The target is a TetR family transcriptional regulator from Actinomycetes, possibly represented here by a single domain. The site combines a stretch near its N-terminus with a neighbouring group of helices and loops, offering both nonpolar and positively charged side chains.

Target sequence: MTEEAPGPLVWTLPEPPGRPTTSLSRAGIVRAALAIADTEGAQALTMRRVATAVGASTPMSLYRYVGSKDGLVDLLIDAVYGEIPVPATPSAHWRAGLERLSLDTWAVIRRHLWFGQLWHTRPPVGPNALRYFDFRFALLEPLGRTADELSLLTGAVDGHLFGAALQLAEEQRMRTRVGLLTDEELHAAARPVVEPMLADGRYPAFARWFRGRTGSGPDDPVAWTLACLLDGLTDRLGLPS

Starting minibinder, 77 residues long: SDELDRALASLIAQSVQMVRSVAEDIAEEGEEGTEEGDSQIDEYIEFAAGLLKNRFESHGVDVDQETLEEIISALLN

Predicted structure:
Amino acid sequence: MTEEAPGPLVWTLPEPPGRPTTSLSRAGIVRAALAIADTEGAQALTMRRVATAVGASTPMSLYRYVGSKDGLVDLLIDAVYGEIPVPATPSAHWRAGLERLSLDTWAVIRRHLWFGQLWHTRPPVGPNALRYFDFRFALLEPLGRTADELSLLTGAVDGHLFGAALQLAEEQRMRTRVGLLTDEELHAAARPVVEPMLADGRYPAFARWFRGRTGSGPDDPVAWTLACLLDGLTDRLGLPS
Amino acid sequence: SDELDRALASLIAQSVQMVRSVAEDIAEEGEEGTEEGDSQIDEYIEFAAGLLKNRFESHGVDVDQETLEEIISALLN
Repeated sequence: MTEEAPGPLVWTLPEPPGRPTTSLSRAGIVRAALAIADTEGAQALTMRRVATAVGASTPMSLYRYVGSKDGLVDLLIDAVYGEIPVPATPSAHWRAGLERLSLDTWAVIRRHLWFGQLWHTRPPVGPNALRYFDFRFALLEPLGRTADELSLLTGAVDGHLFGAALQLAEEQRMRTRVGLLTDEELHAAARPVVEPMLADGRYPAFARWFRGRTGSGPDDPVAWTLACLLDGLTDRLGLPS
Repeated sequence: SDELDRALASLIAQSVQMVRSVAEDIAEEGEEGTEEGDSQIDEYIEFAAGLLKNRFESHGVDVDQETLEEIISALLN
């Protein structure tokens, strides 16, 4: 049985020389696509829409620069990695360094809510992503752990951040669709649906949880849960504090 | 040589897959089989063939672009 190889990644596509009749560039296409994704969501991102935004007469002009829509998504993902502050040298304090890098990553993701929806769809092997990963492994190298152990650590961190990103993106999309923009609006709308079930007595643990929610919690929930995650991983892998 | 033949075949396969990716985008945007969609695919085949020609030249092989366009078109089917 023949396995069809995936198409070449955009990273092997040379950028075409400038044309006298347009100011089109790969960077300009990426900027326009970022603006569309940031303001209207990933669903609005089409080659036709991006072509209109950059003043190109046909979408064909874009394909020469980005290869395909998948190539455009690769460039967008890498542009997001390029916004993450990556220090020139890793700090000696591996955990504080990892927490700082991870929270800086989260801050960038929050500025690009579509990222959680698209990141899982493409391999992150652009130059900005590779610089990010290289710094993170350099930060962790003094721990003396195997590559597989470091993969567990970094994979858990990534799964936490990108899972939170996806959840946030999908929750905001749902709230916009139903017109319940605040937590209070959403929770108040849910009460009439769940009140018969709460009164029924069939779900007593859920009822106690549902009625006991105050909406209070840590100021930075992702930072709090990341710290909990790292506490557990540090204990399980025998890492220094 | 066998090594050269394998390298050239790989370059052709990459070019065909580039064109397939664009054709899939065009189909997803509802333009498959239209005059505009077909024209974009033909134009991209020309572009891909130009890149392939440059890659062939880097391996010491000189094939005209029209021949490479025909090869890519034939393999798309």

At the outset, binder helix 1 runs from target P8 past Y63 and K69 to M47 and R48, while helix 2 lies against target M60, Y63, R64 and P14. All structures and outcomes here come from computation, with nothing measured in an experiment. Every change is made in the binder, and each variant is built on and compared with the reference, the best design so far.

Q: What happens with M18->R and E28->D in helix 1, plus Y44->F in helix 2?

A: This variant is predicted to bind more tightly and becomes the reference. Binder M18 rested on target P8, whereas R18 hydrogen-bonds to the backbone of target T12 and lies against L13. Binder F44 keeps the tyrosine's contacts with target M60 and Y63, suggesting that the hydroxyl is dispensable. Position 28 has no lasting contact in either form, and binder D25 gains a hydrogen bond to target Y63. The arginine's long reach and polar tip may explain the gain, but its effect is not isolated.

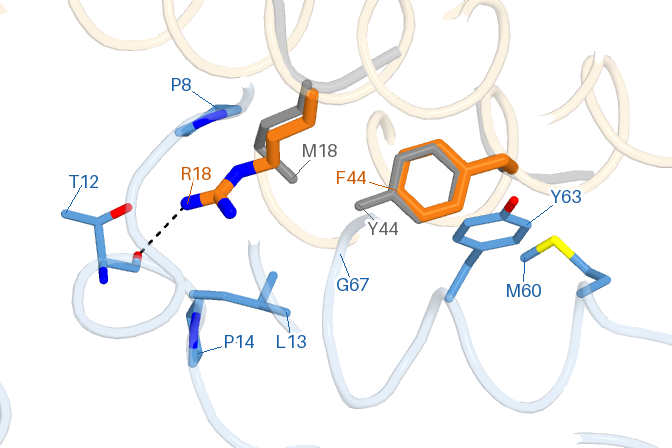
Y44->F and M18->R beside target P8, T12, L13, M60 and Y63, with old side chains gray, new ones orange and target residues blue. Here and below, any dashes link polar atoms that lie close in one sampled model; a bond that most other predictions lack is treated as absent in the text.

Q: How does the binder fare with Q17->F, D25->H and E43->L?

A: It is predicted to bind far more weakly. In the reference, binder Q17 touches target P8 and binder E43 touches target M60. Binder D25, in helix 1, fits against target Y63, S68 and K69, hydrogen-bonding to Y63 and the K69 backbone. A histidine ring may be unable to replace that small carboxylate, though the variant cannot be placed reliably enough to check.

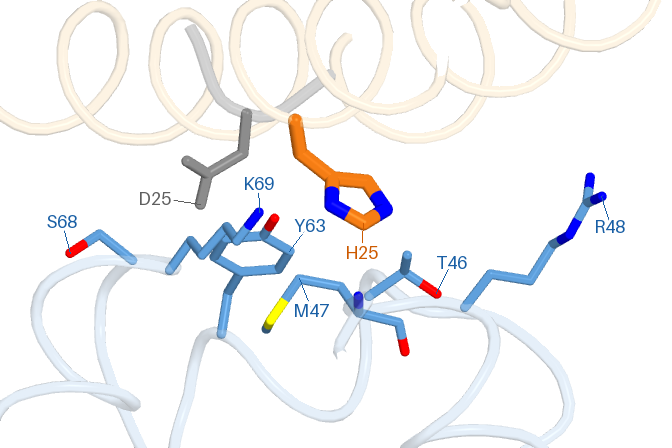
D25->H with target Y63, S68 and K69.

Q: What follows from E29->R, E31->D and F44->V?

A: A large predicted loss follows, with no dependable binding arrangement. In the reference, binder E29 in helix 1 hydrogen-bonds to the backbone of target M47 and R48, and binder E31 in the following loop forms a salt bridge with R48. Arginine at 29 would remove an acceptor and bring like charges together. Valine at 44 would offer less surface to target M60 and Y63. Either could contribute.

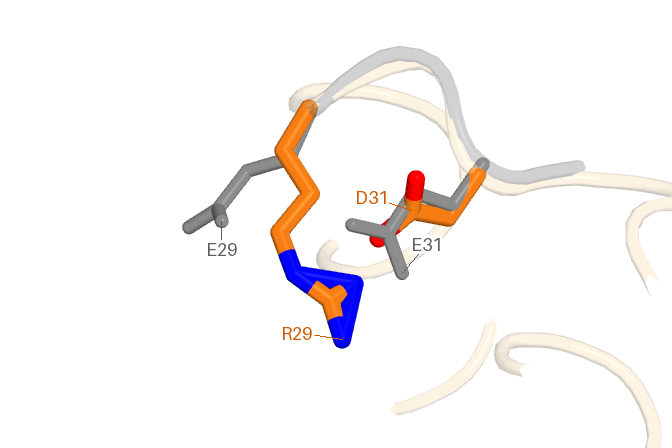
E29->R and E31->D, with the earlier binder superimposed on the variant's pose.

Q: Within helix 2, what is the effect of Q40->V, F44->M and F47->W?

A: The variant is predicted to bind worse. Binder Q40 hydrogen-bonded to the backbone of target M60, which a valine side chain cannot do, and V40 meets target Y63 instead. Binder M44 retains the partners of F44, while W47 adds target M60 to its contacts with L13 and R64. Elsewhere, binder R18 lets go of target T12 and L13, and binder D25 leaves target S68. Reshaping helix 2 may therefore disturb how helix 1 sits.

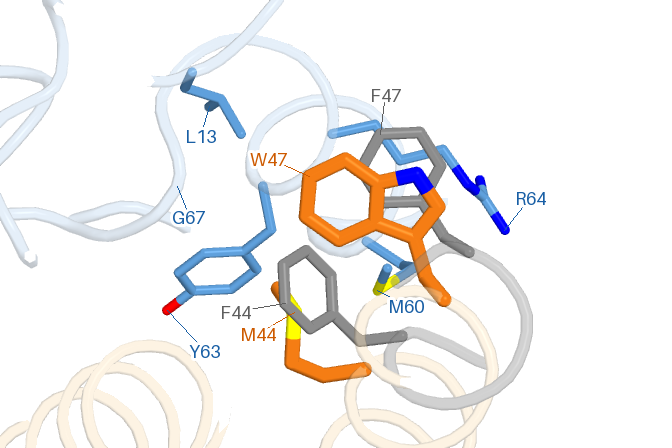
F47->W and F44->M among target L13, M60, Y63 and R64.

Q: What do S21->A in helix 1 and S73->A in helix 3 do?

A: Predicted binding is essentially unchanged, and the reference stays. Binder S21 only grazes target G7, P8 and S68, and A21 still brushes S68. Position 73 makes no sustained contact before or after. Neither hydroxyl appears to contribute much.

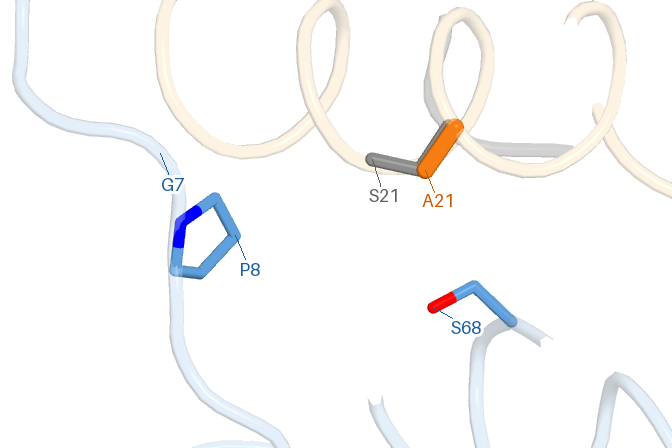
S21->A near target G7, P8 and S68.

Q: How does a variant with R18->M, V22->A and Q40->F compare?

A: It is predicted to bind much worse, and its position on the target is uncertain. Methionine at 18 cannot supply the arginine's hydrogen bond to target T12, nor phenylalanine at 40 the glutamine's bond to target M60. Alanine also shortens binder V22, which rests on target Y63 from helix 1. These possible costs cannot be separated.

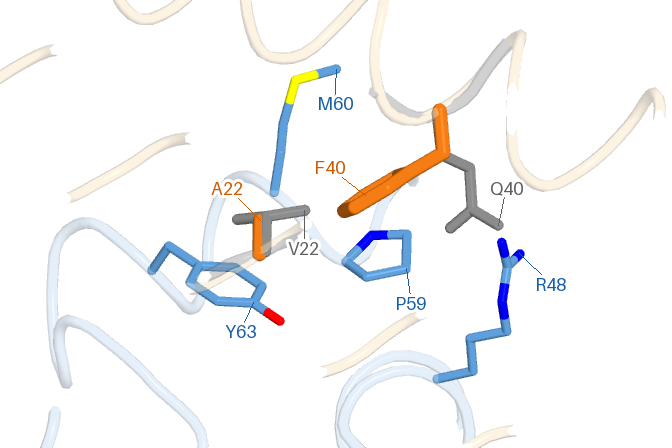
Q40->F and V22->A with target R48, P59, M60 and Y63, the earlier binder overlaid on the new pose.

Q: What comes of pairing E31->R with F47->M?

A: The pair brings a large predicted loss and no trustworthy model of the complex. Binder E31 paired with target R48, so arginine would be expected to turn attraction into repulsion. Binder F47 lay against target L13 and R64, where a flexible methionine may fit less well than a flat ring.

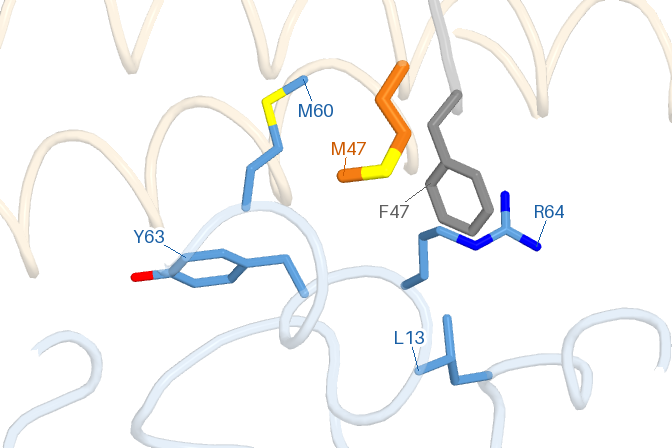
F47->M with target L13, M60, Y63 and R64.

Q: Suppose helix 1 receives Q17->F and D25->E. What is the result?

A: Binding is predicted to be far weaker, and the new contacts cannot be established. Glutamate preserves the charge of binder D25, but its extra carbon could misalign the hydrogen bonds to target Y63 and K69. However, this variant shares Q17->F with the earlier D25->H variant, so a bulky ring beside target P8 could also account for both results.

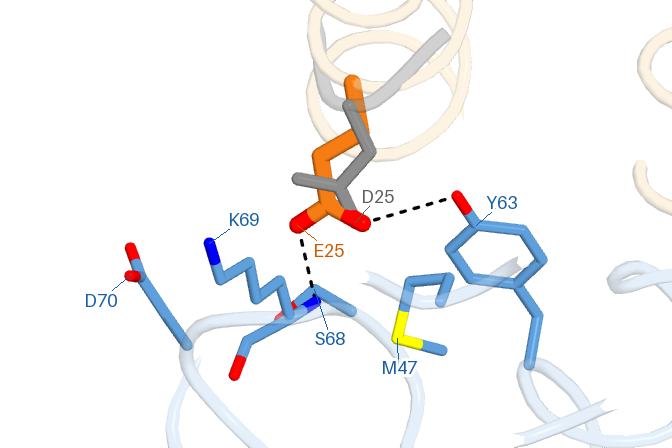
D25->E with target M47, Y63, S68, K69 and D70.

Q: What about E43->R, F44->E and L51->Y, all in helix 2?

A: This combination is predicted to bind far more weakly, without settling into a credible pose. In the reference, binder E43 meets target M60, binder F44 covers target M60 and Y63, and binder L51 touches target P14. Placing a carboxylate on the largely nonpolar patch under F44 is a plausible cause, although the charge reversal at 43 and the larger residue at 51 may add to it.

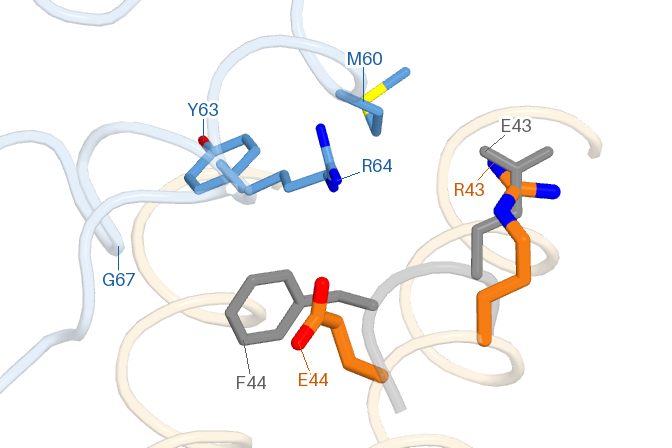
F44->E and E43->R alongside target M60, Y63 and R64.

Q: Where do E24->K in helix 1 and Q40->F in helix 2 lead?

A: They lead to a large predicted loss. Binder E24 skimmed target E4, while K24 has no regular partner. Binder F40 lies against target P59, M60 and Y63 but gives up the hydrogen bond to the M60 backbone. Binder E29 gains a salt bridge with target R48 as binder E36 loses its own, and the contacts of binder D25 with target S68 and binder E29 with target M47 disappear. The rigid ring may shift its neighbours, though the lysine could also be responsible.

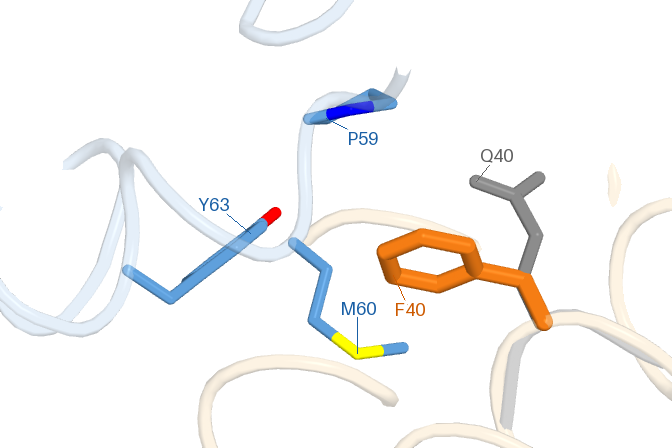
Q40->F with target P59, M60 and Y63, the earlier binder aligned to the new pose.

Q: How do E24->Q, E31->D and Q40->M turn out?

A: The variant is predicted to bind better, and all three changes are carried forward. Binder Q24 has no persistent contact, and the shorter D31 keeps the salt bridge with target R48. Binder M40 exchanges the backbone hydrogen bond for nonpolar contact with target P59 and M60, while binder D25 loses touch with target S68. Flexible methionine may suit this spot better than branched valine or bulky phenylalanine, though each came with other changes. The tolerance of D31 also suggests that the earlier loss involving it owed more to E29->R or F44->V.

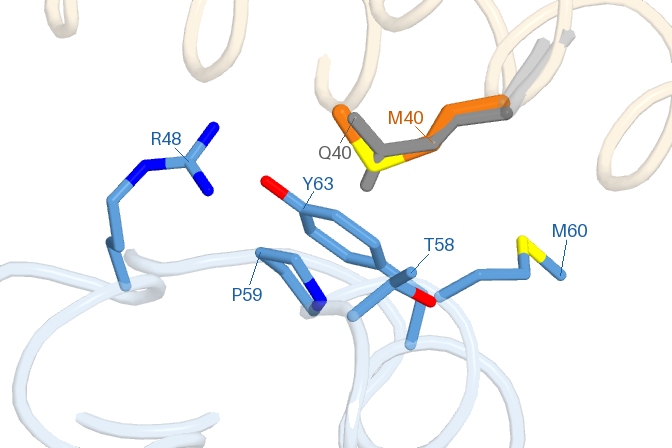
Q40->M with target R48, T58, P59, M60 and Y63.

Q: What is the outcome of R18->E together with E43->I?

A: Much weaker binding is predicted, and the binder's placement is unresolved. Binder R18 hydrogen-bonded to target T12, including its backbone, and leaned on L13. Glutamate is shorter and cannot donate hydrogen bonds as arginine does. Isoleucine at 43 could separately alter the fit against target M60.

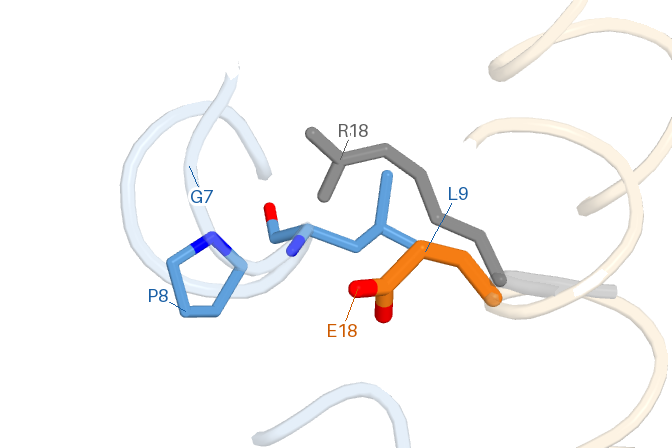
R18->E with target G7, P8 and L9, the earlier binder superimposed on the new pose.

Q: What happens when S21->A is combined with S39->Q in helix 2?

A: There is a predicted gain, and this variant becomes the reference. Binder position 21 only brushes target P8 and S68 with either side chain, and position 39 has no stable target contact before or after. The contacts do not explain the result. Both new residues favor helices more than serine does, which might help, although S21->A made no clear difference when paired with S73->A.

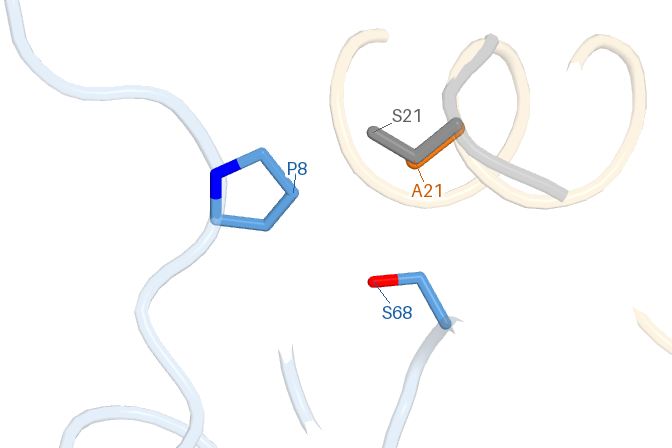
S21->A beside target P8 and S68.

Q: How does the design respond to I26->W, D31->H and E43->F?

A: It is predicted to bind far worse, with no reliable docking geometry. Binder I26 in helix 1 only just reaches target Y63, and tryptophan may be too large for that space. Histidine at 31 removes the negative charge facing target R48, and phenylalanine at 43 adds bulk beside target M60. Any of these could matter.

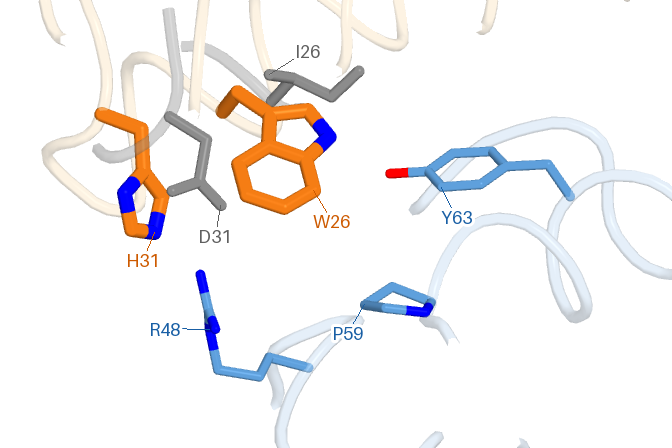
I26->W and D31->H with target R48, P59 and Y63.

Q: What results from S15->A and R18->A in helix 1?

A: The variant is predicted to bind more weakly, so the reference stands. Binder position 15 has no consistent target contact in either form. Binder A18 loses the hydrogen bond to target T12 and the contact with L13, and merely grazes target L9. Removing the arginine is thus the likelier cause.

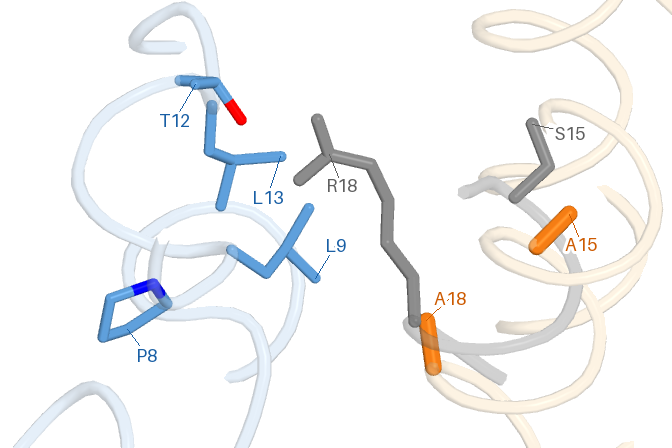
R18->A and S15->A with target P8, L9, T12 and L13.

The best design overall carries M18->R, S21->A, E24->Q, E28->D, E31->D, S39->Q, Q40->M and Y44->F. It is predicted to bind far more tightly than the starting design, and its interface is modelled with confidence.

Final sequence: SDELDRALASLIAQSVQRVRAVAQDIADEGDEGTEEGDQMIDEFIEFAAGLLKNRFESHGVDVDQETLEEIISALLN

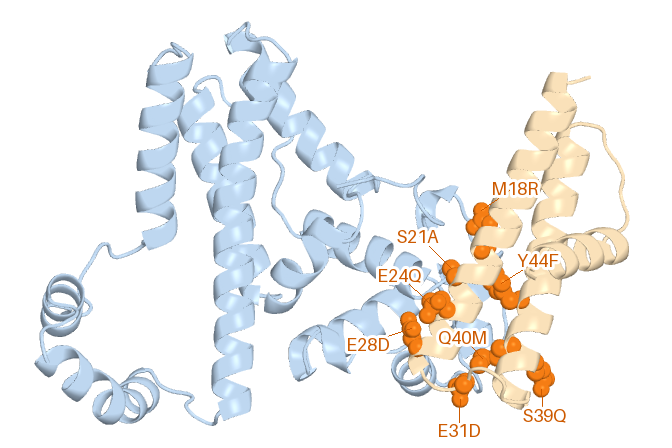
The whole final complex, with the target pale blue, the binder pale orange and side chains that differ from the start as orange spheres.

The predictions favor a binder with polar anchors along helix 1 and the following loop. These are arginine at 18 for target T12 and L13, aspartate at 25 for target Y63 and the K69 backbone, glutamate at 29 for target M47 and R48, and either acidic residue at 31 for target R48. Among them, binder V22 supplies nonpolar contact with target Y63.

On helix 2, they favor a mostly nonpolar face: methionine at 40 for target P59 and M60, phenylalanine at 44 for target M60 and Y63, phenylalanine at 47 for target L13 and R64, and leucine at 51 for target P14. Binder E43 is retained beside target M60.

Because the changes came in groups, the cautions are inferences. The predictions argue against positive charge at binder positions 29 or 31, losing R18, replacing D25, a small or charged residue at 44, and bulky aromatic rings at 17, 26 or 40.